Biochemist: The target is a bacterial 8-oxo-dGTP diphosphatase, which may be one domain of a longer protein. The binder is a nanobody of 112 residues, and both chains are numbered straight through from their first residue.

Target sequence: MGHDDSAAATTRRVHVVAAVIHDGSRLLACRRRRDLSAGGRWEFPGGKVEPGEDAVEALRREIGEELGVDISVGSPLVRSGTVVAATLIDLECRWARLNGPAPTRSSDHDRLRWVDRDELSGFDWCTPDLDAVALLRDGALAPD

Starting nanobody: EVQLVESGGGLVQAGGSLRLSCVASGIDLGNSPYAWYRQPPGNERDWVATISKSATFYADSVKGRFTVSRDNAKNTLYLQMNSLEPEDTATYYCWDHRGQIWGQGTLVTVSS

Computed backbone of the complex, before any changes:
Amino acid sequence: MGHDDSAAATTRRVHVVAAVIHDGSRLLACRRRRDLSAGGRWEFPGGKVEPGEDAVEALRREIGEELGVDISVGSPLVRSGTVVAATLIDLECRWARLNGPAPTRSSDHDRLRWVDRDELSGFDWCTPDLDAVALLRDGALAPD
Amino acid sequence: EVQLVESGGGLVQAGGSLRLSCVASGIDLGNSPYAWYRQPPGNERDWVATISKSATFYADSVKGRFTVSRDNAKNTLYLQMNSLEPEDTATYYCWDHRGQIWGQGTLVTVSS
């Protein structure tokens, strides 16, 4: 057993997907309900990848469950790890487009906002989302 | 007119190294985001790495082996690829987010 690897192996790893849903230059940002962990903080919507799912399947399922809409999932924007309470959150952010009307409600969020990139720094983001936010602030666009 | 030209691809044995270049013309790299993507034979284009104003980011499959950098004086983006594996075989493309322009690609073949 690799002892340095053992210390790393005791950190639980969770593969999470998030959708950077875009419409022109605007992005959909979602504020977590206050009664949830990290409540009141902003994120790109998504959830855990389940056994047997790939990232695209997971993201379509999670967005359907949370926001009640369908999306076309695009290329990865960024994938990065954040340690939160002894768990490594391995967050894969992907570009996405709506296949229909924009969501107005969410099971997990109490606020949905379409935001311009220059507004992003004014939000209190969940820590795992910060790499995506930094890239978006720096001008990243979907390659489609 | 904006153009991106990749070079530096070729045939290399597993464990070897290559450095890819992407020379931009008609636009300055500046501090806007640029990315490397790759398309393995018969597969979709996959994200590899991004350099932005604030940081660099890498796909899990290349972390610790690949390094993206830029030299604004030469208007050139680089991808240093070390410890190459056969699974790294692909055509590598640079992507200019601001210009929304792809280069034509450079082929990397890693033999076992």
């Amino acid at each position: 057993m690799g002892h340095d690897d053992s210390a790393a192996a005791t950190t639980r790893r969770v593969h999470v997907v998030a959708a950077v849903i875009h419409d022109g230059s605007r992005l959909l940002a979602c504020r977590r309900r206050r009664d949830l962990s990290a409540g009141g903080r902003w994120e790109f919507p998504g959830g855990k990848v389940e056994p047997g799912e790939d990232a695209v399947e997971a993201l379509r399922r999670e967005i359907g469950e949370e926001l009640g809409v369908d999306i076309s999932v695009g290329s990865p924007l960024v994938r990065s790890g954040t340690v939160v309470a002894a768990t490594l959150i391995d967050l894969e952010c992907r570009w996405a487009r709506l296949n229909g009307p924009a969501p107005t409600r969410s099971s997990d969020h109490d606020r949905l906002r379409w935001v311009d990139r220059d507004e992003l720094s004014g939000f209190d983001w969940c820590t795992p989302d910060l790499d995506a936010v930094a890239l978006l602030r720096d001008g990243a666009l979907a390659p489609d | 007119e904006v153009q991106l030209v990749e070079s530096g691809g070729g045939l290399v044995q597993a464990g070897g190294s290559l450095r890819l270049s992407c020379v931009a013309s008609g636009i300055d790299l500046g501090n806007s985001p640029y990315a490397w993507y790759r398309q393995p034979p018969g597969n979709e284009r996959d994200w590899v790495a991004t350099i932005s104003k604030s940081a660099t980011f890498y796909a899990d499959s290349v972390k610790g082996r690949f390094t993206v950098s830029r030299d604004n004086a030469k208007n050139t983006l680089y991808l240093q690829m070390n410890s190459l594996e056969p699974e790294d075989t692909a055509t590598y493309y640079c992507w200019d987010h601001r210009g929304q322009i792809w280069g034509q690609g450079t082929l990397v073949t890693v033999s076992s």

How does the starting design sit?

Structural biologist: First, a caution: the structures and the binding outcomes here are all computed, and nobody has measured any of them. In the model, the nanobody covers a target surface made of three parts: a helix with D131, L135 and D138, strand residues S75 to S80 plus W95, and a loop from G139 to D144. From the nanobody, P33 in CDR1 lies against D138, G139 and A140. In CDR2, F57 covers V78, D131 and L135, T50 rests on L135, and S52, K53 and S54 hydrogen-bond to D138. In CDR3, W95 meets P143, H97 sits on A140 and hydrogen-bonds to the backbone of L141, and Q100 lies on L141. Framework W47 and W102 add contacts with the strand and with P143.

Biochemist: Take F57Y with H97Y. F57 covers V78, D131 and L135, while H97 has A140 and the L141 backbone. Do the changes favour or disfavour binding?

Structural biologist: They are predicted to disfavour it, by a wide margin, so the starting design remains the incumbent. The model finds no placement it can trust, so there are no new contacts to read. Both changes add a hydroxyl, but nothing shows which one hurts.

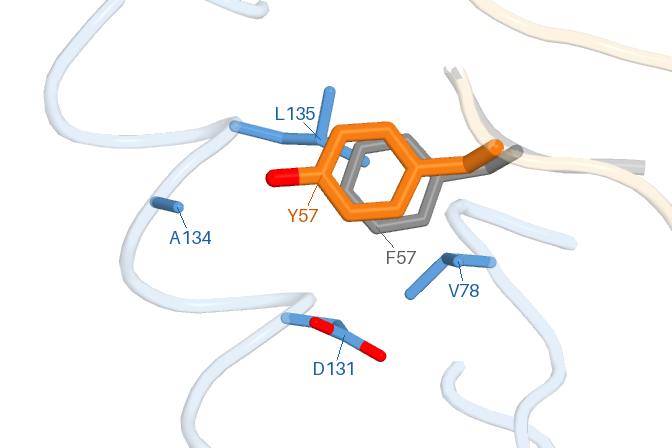
F57Y, with the old side chain in gray, the new one in orange and target residues V78, D131, A134 and L135 in blue. Only one of the repeated predictions is pictured each time, with dashes for its possible hydrogen bonds; a bond that most other predictions lack is treated as absent in the text.

Biochemist: Now keep F57 and pair H97Y with L29V. L29, in CDR1, has no steady contact with the target; H97 has the contacts just described. What does this pair do to binding?

Structural biologist: It is expected to impair binding, plainly though less drastically, and the incumbent stays. Again the predicted pose is too uncertain to interpret. L29V only trims a side chain that is off the interface, so H97Y is the likelier problem, though the pair doesn't prove it.

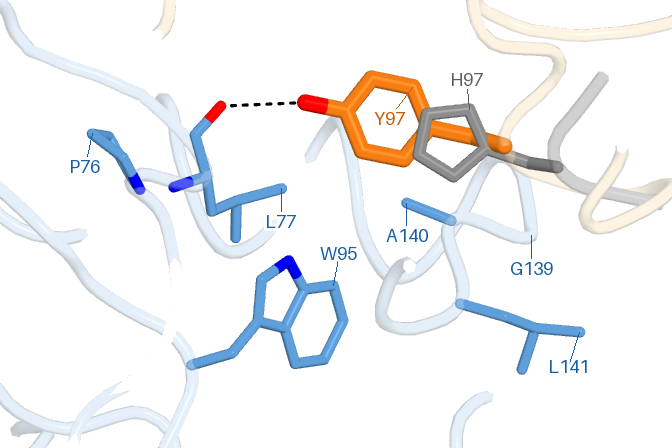
H97Y beside target residues P76, L77, W95, G139, A140 and L141.

Biochemist: The next mutant carries D28T, P33A, F57Y and H97Y. D28 touches nothing on the target, P33 lies on D138, G139 and A140, and F57 and H97 are as before. Stronger binder, weaker binder or no change?

Structural biologist: Weaker binder, by a large predicted margin, and the incumbent holds. No reliable pose emerges. P33A leaves a smaller side chain to cover the target's D138 to A140 stretch, which may add to the trouble, but four changes together can't be separated.

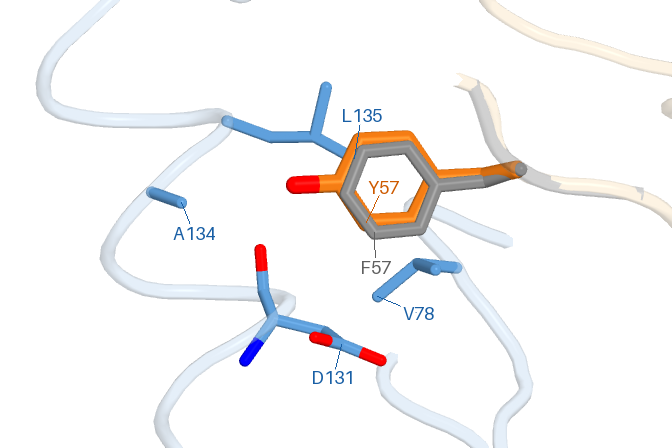
F57Y, laid onto the earlier design's pose, near target residues V78, D131, A134 and L135.

Biochemist: Try P33L, K53A, F57Y and Q100K. P33 and F57 have the contacts we've covered, K53 gives D138 a backbone hydrogen bond, and Q100 lies on L141. Does this weaken the interaction?

Structural biologist: No, the interaction is predicted to tighten, and this mutant becomes the incumbent. L33 covers D138 and A140, Y57 covers D131 and L135, and K100 stays on L141. A53 touches nothing steadily, and both S54 hydrogen bonds to D138 disappear. The contact list is thinner, so it doesn't explain the gain. It does show that Y57 can be accommodated in this company.

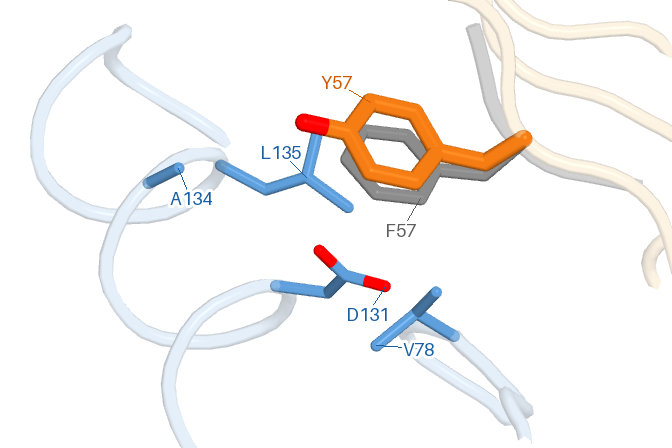
F57Y beside target residues V78, D131, A134 and L135.

Biochemist: From that incumbent, change T50D, S52N, Y57T and W95L. T50 rests on L135, S52 only grazes D138, Y57 covers D131 and L135, and the nanobody's W95 meets P143. Does that improve binding?

Structural biologist: No, it is predicted to make binding much worse, and the incumbent is unchanged. The model can't place this mutant with confidence. One plausible cost is the acid at position 50, which would put a negative charge where T50 met greasy L135.

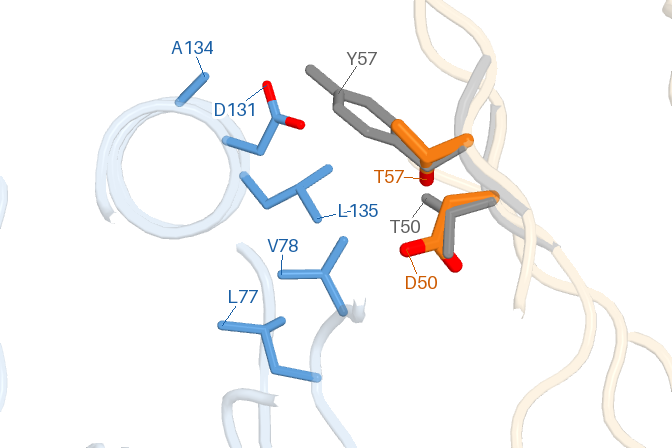
Y57T and T50D, laid onto the earlier design's pose, near target residues L77, V78, D131, A134 and L135.

Biochemist: What about L33H, T50S, Y57W and Y58W? L33 covers D138 and A140, T50 and Y57 are as before, and Y58 just brushes R79. Is binding favoured or disfavoured?

Structural biologist: Strongly disfavoured, according to the prediction, so the incumbent survives. No dependable pose comes out. Two tryptophans are bulkier than the tyrosines they replace and may crowd the CDR2 side, but that is only an inference.

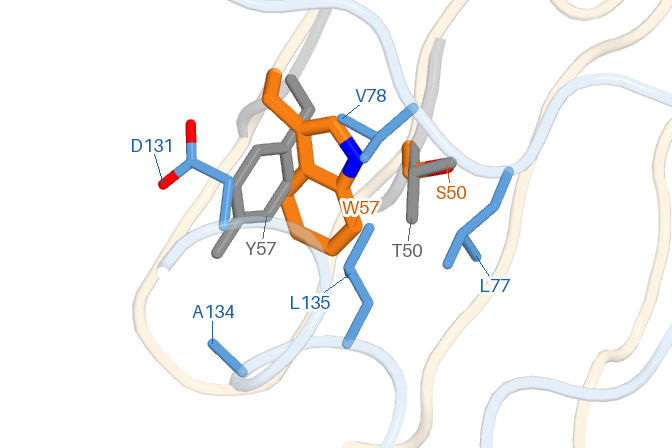
Y57W and T50S, laid onto the earlier design's pose, near target residues L77, V78, D131, A134 and L135.

Biochemist: Y34L and G99N next. Neither Y34 in CDR1 nor G99 in CDR3 has a steady target contact. What happens to binding?

Structural biologist: It is predicted to be enhanced, and this mutant takes over as the incumbent. L34 and N99 still don't touch the target. The differences are at their neighbours: Y57 gains a hydrogen bond to D131, and the R98 side chain gains one to the backbone of D138. In exchange, Y37 loses its hydrogen bond to the P76 backbone and W47 loses R79. Any benefit is therefore probably indirect, and neither change can claim it alone.

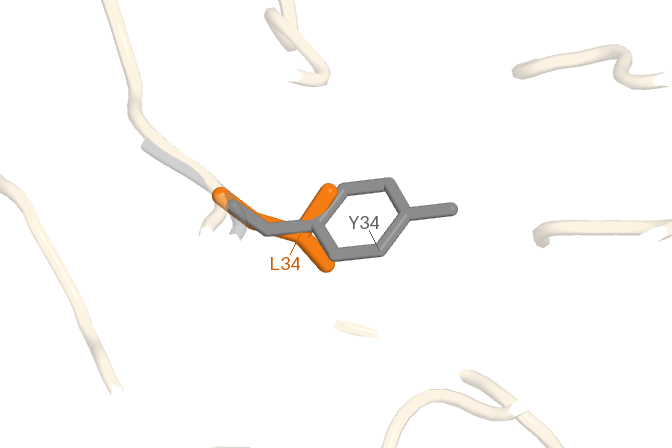
Y34L, with no target residue close enough to be drawn.

Biochemist: Now S52A with H97Y. S52 grazes L135 and D138; H97 sits on A140 and hydrogen-bonds to the L141 backbone. Which bin?

Structural biologist: Weaker binder, and the predicted drop is large. The incumbent stays. With no trustworthy pose, the contacts explain nothing here. S52A does remove a hydroxyl close to D138, which is one possible cost.

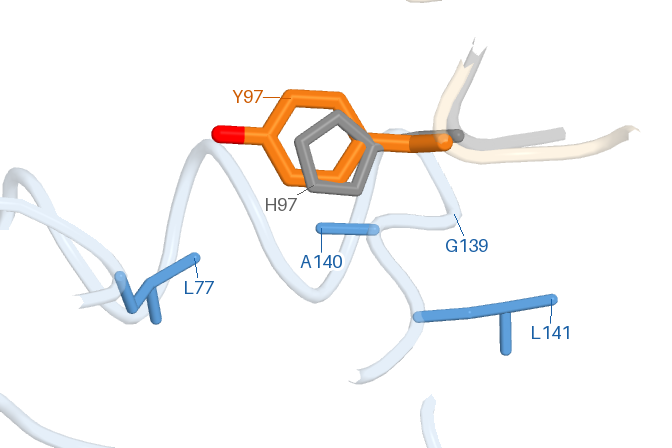
H97Y beside target residues L77, G139, A140 and L141.

Biochemist: L33Y and R98L: L33 covers D138 and A140, and the R98 side chain hydrogen-bonds to the D138 backbone. Do these changes weaken the interaction?

Structural biologist: Yes, the model expects a much weaker interaction, and the incumbent is kept. The pose is unresolved. R98L removes a positive charge next to acidic D138, a likely part of the loss, though L33Y may contribute too.

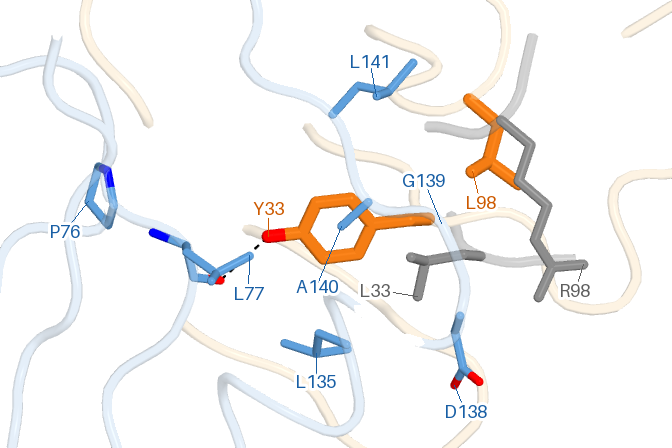
L33Y and R98L beside target residues P76, L77, L135, D138, G139, A140 and L141.

Biochemist: H97Y again, this time with N31S. N31 has no steady contact, and H97 is where it was. Does binding improve?

Structural biologist: No, it's predicted to be roughly neutral, so the incumbent isn't replaced. This time the pose is readable. Y97 still sits on A140, and its backbone now pairs with the backbone of L141, in place of the histidine side chain's hydrogen bond. R98 also reaches G139. One hydrogen bond traded for another may be why little changes.

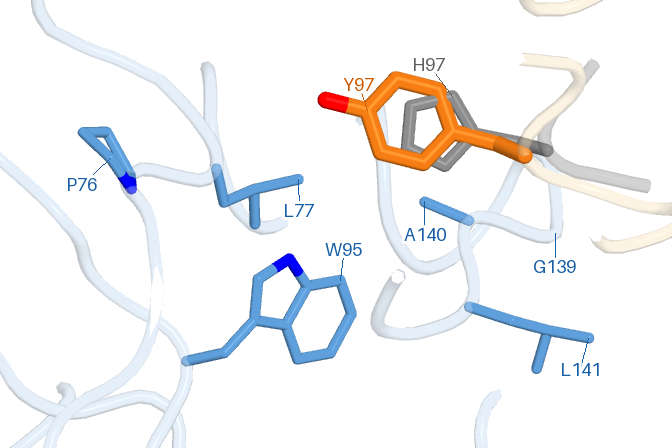
H97Y beside target residues P76, L77, W95, G139, A140 and L141.

Biochemist: Combine L29I, A53K, H97Y and K100Q. L29 and A53 touch nothing steadily, H97 is unchanged, and K100 lies on L141. Favourable or not?

Structural biologist: Unfavourable, with a large predicted loss, and the incumbent stands. I29 and K53 remain off the target. Y97 keeps A140 but has no hydrogen bond to L141. Q100 stays on L141 and its side chain bonds to the A142 backbone. Y37 gains the P76 backbone but loses P143, and W47 regains R79. Those contacts don't account for so large a drop; the lost positive charge at position 100 is one candidate.

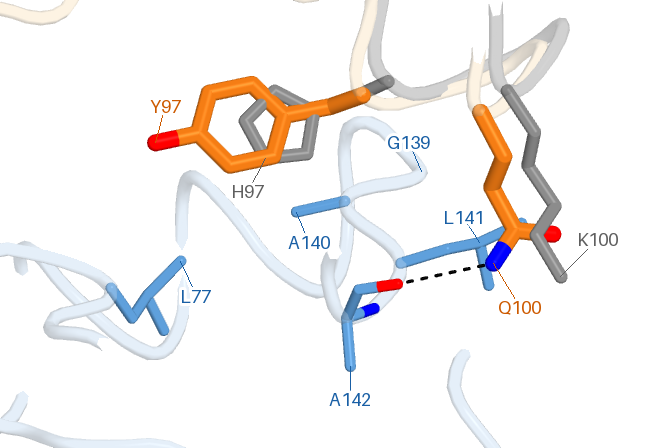
H97Y and K100Q beside target residues L77, G139, A140, L141 and A142.

Biochemist: L29V with H97Y returns, now on the current incumbent. L29 still has no steady contact, and H97 has A140 and the L141 backbone. What does the pair do here?

Structural biologist: It is predicted to enhance binding, and it becomes the incumbent. V29 stays off the target. Y97 covers A140 and makes the backbone-to-backbone hydrogen bond with L141, while R98 now lies against D138 and G139. The same pair looked harmful in the starting design, so the surrounding sequence evidently matters. Y97 made similar contacts beside N31S without a gain, so it can't be given sole credit.

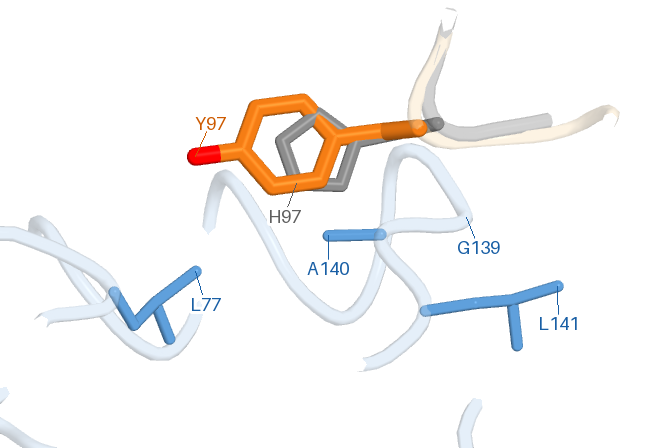
H97Y beside target residues L77, G139, A140 and L141.

Biochemist: Next, W95L and K100R in CDR3. The nanobody's W95 meets P143; K100 lies on L141, with a side-chain hydrogen bond to the A142 backbone. Stronger, weaker or no change?

Structural biologist: Stronger binder, by prediction, and the new incumbent. L95 only skims P143, but R100 covers both L141 and P143 and keeps its bond to A142. Y97 gains a hydrogen bond to the target's W95 and contact with L141, and the nanobody's D60 no longer sits near the target's like-charged D90. Arginine's larger, still positive side chain probably helps, though W95L came with it.

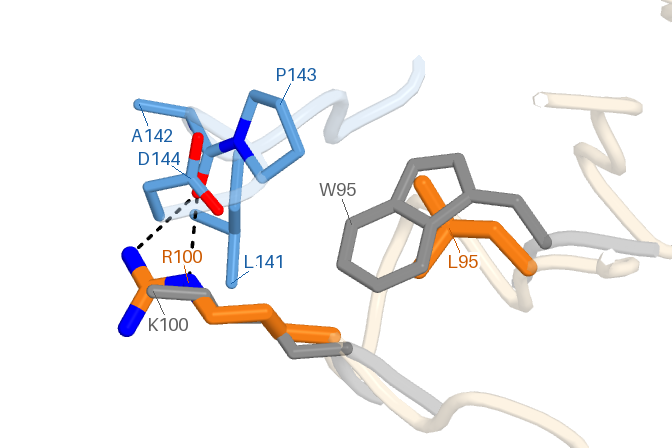
K100R and W95L beside target residues L141, A142, P143 and D144.

Biochemist: Now Y97W and R100S. Y97 covers L77, W95, A140 and L141, with hydrogen bonds to W95 and the L141 backbone. R100 has L141, P143 and the A142 backbone. Is the interaction weakened?

Structural biologist: Yes, severely, in the prediction, and the incumbent remains. W97 covers L77, L135 and A140, but both hydrogen bonds are gone. S100 merely skims L141 and A142. Y37 swaps P143 for the P76 backbone. Serine is probably too short to replace arginine, but the effect of Y97W isn't isolated.

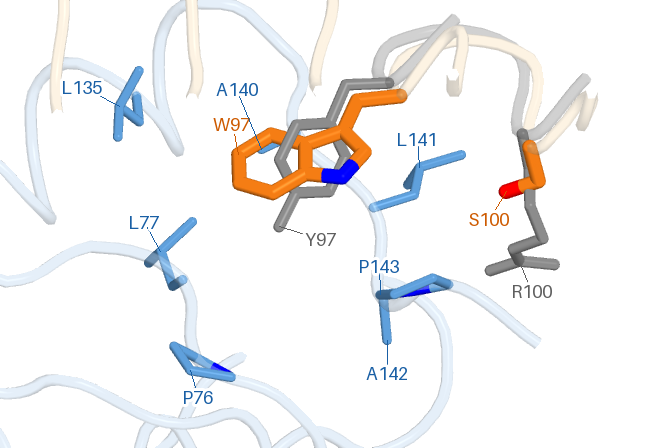
Y97W and R100S beside target residues P76, L77, L135, A140, L141, A142 and P143.

Biochemist: Consider D28S, A55G, R98K and R100K. D28 and A55 touch nothing steadily. R98 has a salt bridge to D138, a hydrogen bond to its backbone, and contact with G139; R100 is as before. Does binding improve?

Structural biologist: No, it is predicted to become far worse, so the incumbent stays. S28 and G55 are still off the target. K98 only skims D138, G139 and L141, while K100 holds L141, A142 and P143, including its backbone bond. Y57 loses D131, and Y37 loses S75 and P143 but gains the P76 backbone. L33 reaches G139, and E44 forms a salt bridge with the target's R94. Losing the R98 salt bridge is the likeliest cost: lysine keeps the charge but not the contact.

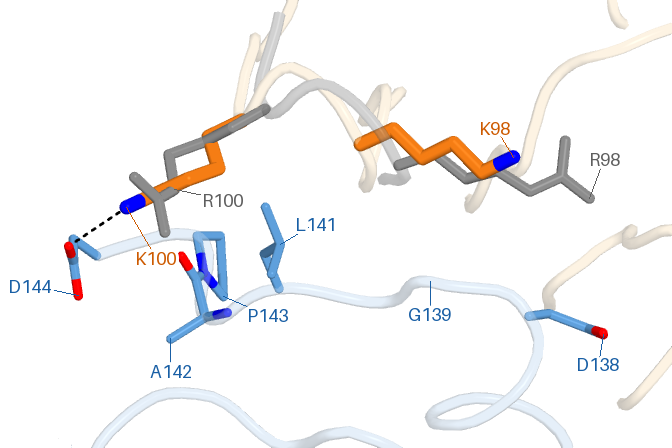
R100K and R98K beside target residues D138, G139, L141, A142, P143 and D144.

Biochemist: Another with both lysines: A53K, L95W, R98K and R100K. A53 has no steady contact, L95 skims P143, and both arginines are as described. Does this favour binding?

Structural biologist: It strongly disfavours it, as modelled, and the incumbent is retained. K53 touches nothing steadily. W95 does settle on P143, but K98 only brushes L141, and K100 keeps L141 while sitting near the target's like-charged R97. Y97 loses both hydrogen bonds. The missing R98 salt bridge again offers a reasonable, unproven explanation.

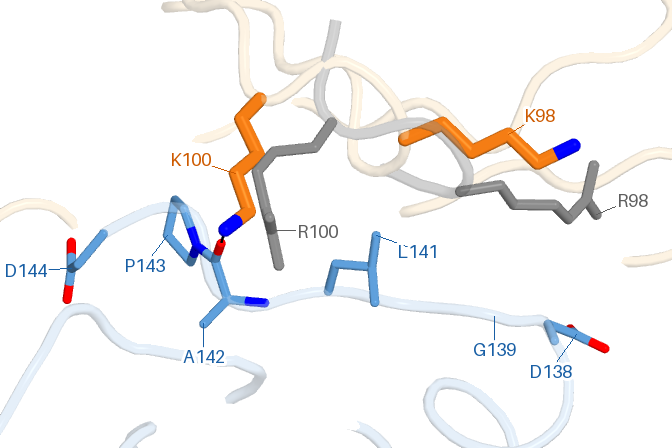
R100K and R98K beside target residues D138, G139, L141, A142, P143 and D144.

Biochemist: And L33P, Y97N, R98K and R100S? L33 covers D138 and A140, and the three CDR3 residues have the contacts we've listed. What is the effect?

Structural biologist: Binding is predicted to be badly impaired, and the incumbent holds. The model offers no pose worth reading. Asparagine lacks the aromatic ring that covered the greasy patch around L77 and W95, a probable loss among several.

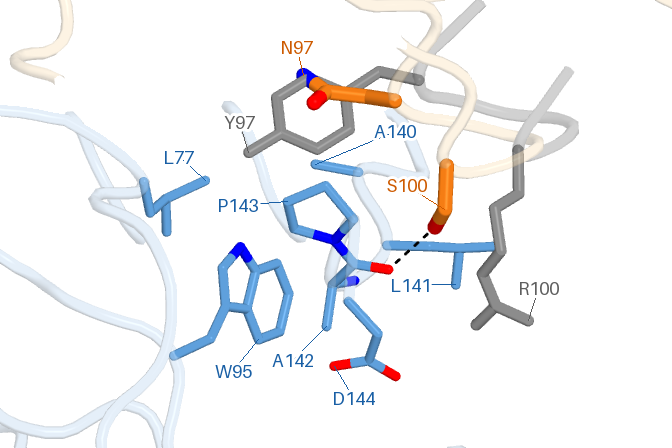
Y97N and R100S beside target residues L77, W95, A140, L141, A142, P143 and D144.

Biochemist: So which design is best overall?

Structural biologist: The mutant that brought in W95L and K100R, on top of the earlier accepted changes. It is predicted to bind far better than the starting design.

Final nanobody: EVQLVESGGGLVQAGGSLRLSCVASGIDVGNSLLAWYRQPPGNERDWVATISASATYYADSVKGRFTVSRDNAKNTLYLQMNSLEPEDTATYYCLDYRNRIWGQGTLVTVSS

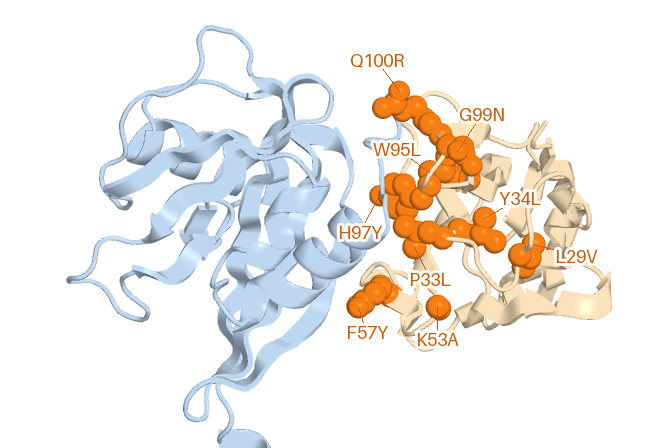
The whole final complex, with the target in pale blue, the nanobody in pale orange and the side chains that differ from the start as orange spheres.

Biochemist: What does this target want from a binder?

Structural biologist: The predictions favor a CDR3 built around three residues. Position 97 suits an aromatic that can also hydrogen-bond: Y97 covers L77, W95, A140 and L141, though it paid off only after other positions had changed. Position 98 wants arginine, to pair with D138; every mutant with leucine or lysine there fared far worse, always alongside other changes. Position 100 also favors arginine, lying on L141 and P143 and bonding to the A142 backbone. Lysine served earlier, but returning to it, or using serine, appeared only in losing sets.

Biochemist: And outside CDR3?

Structural biologist: L33 gives a greasy contact with D138 and A140, and Y57 covers V78, S80, D131 and L135 while hydrogen-bonding to D131. Every replacement for either, once in place, came in a losing group. T50 and S52 look best left alone, on the same limited evidence. Positions 29, 34 and 99 don't touch the target, yet changes there came with gains, so indirect effects count. What to avoid is losing the positive charge near D138, shrinking the aromatic at 97, or placing an acid against L135. Since most changes came in groups, these are leanings from predictions, not rules.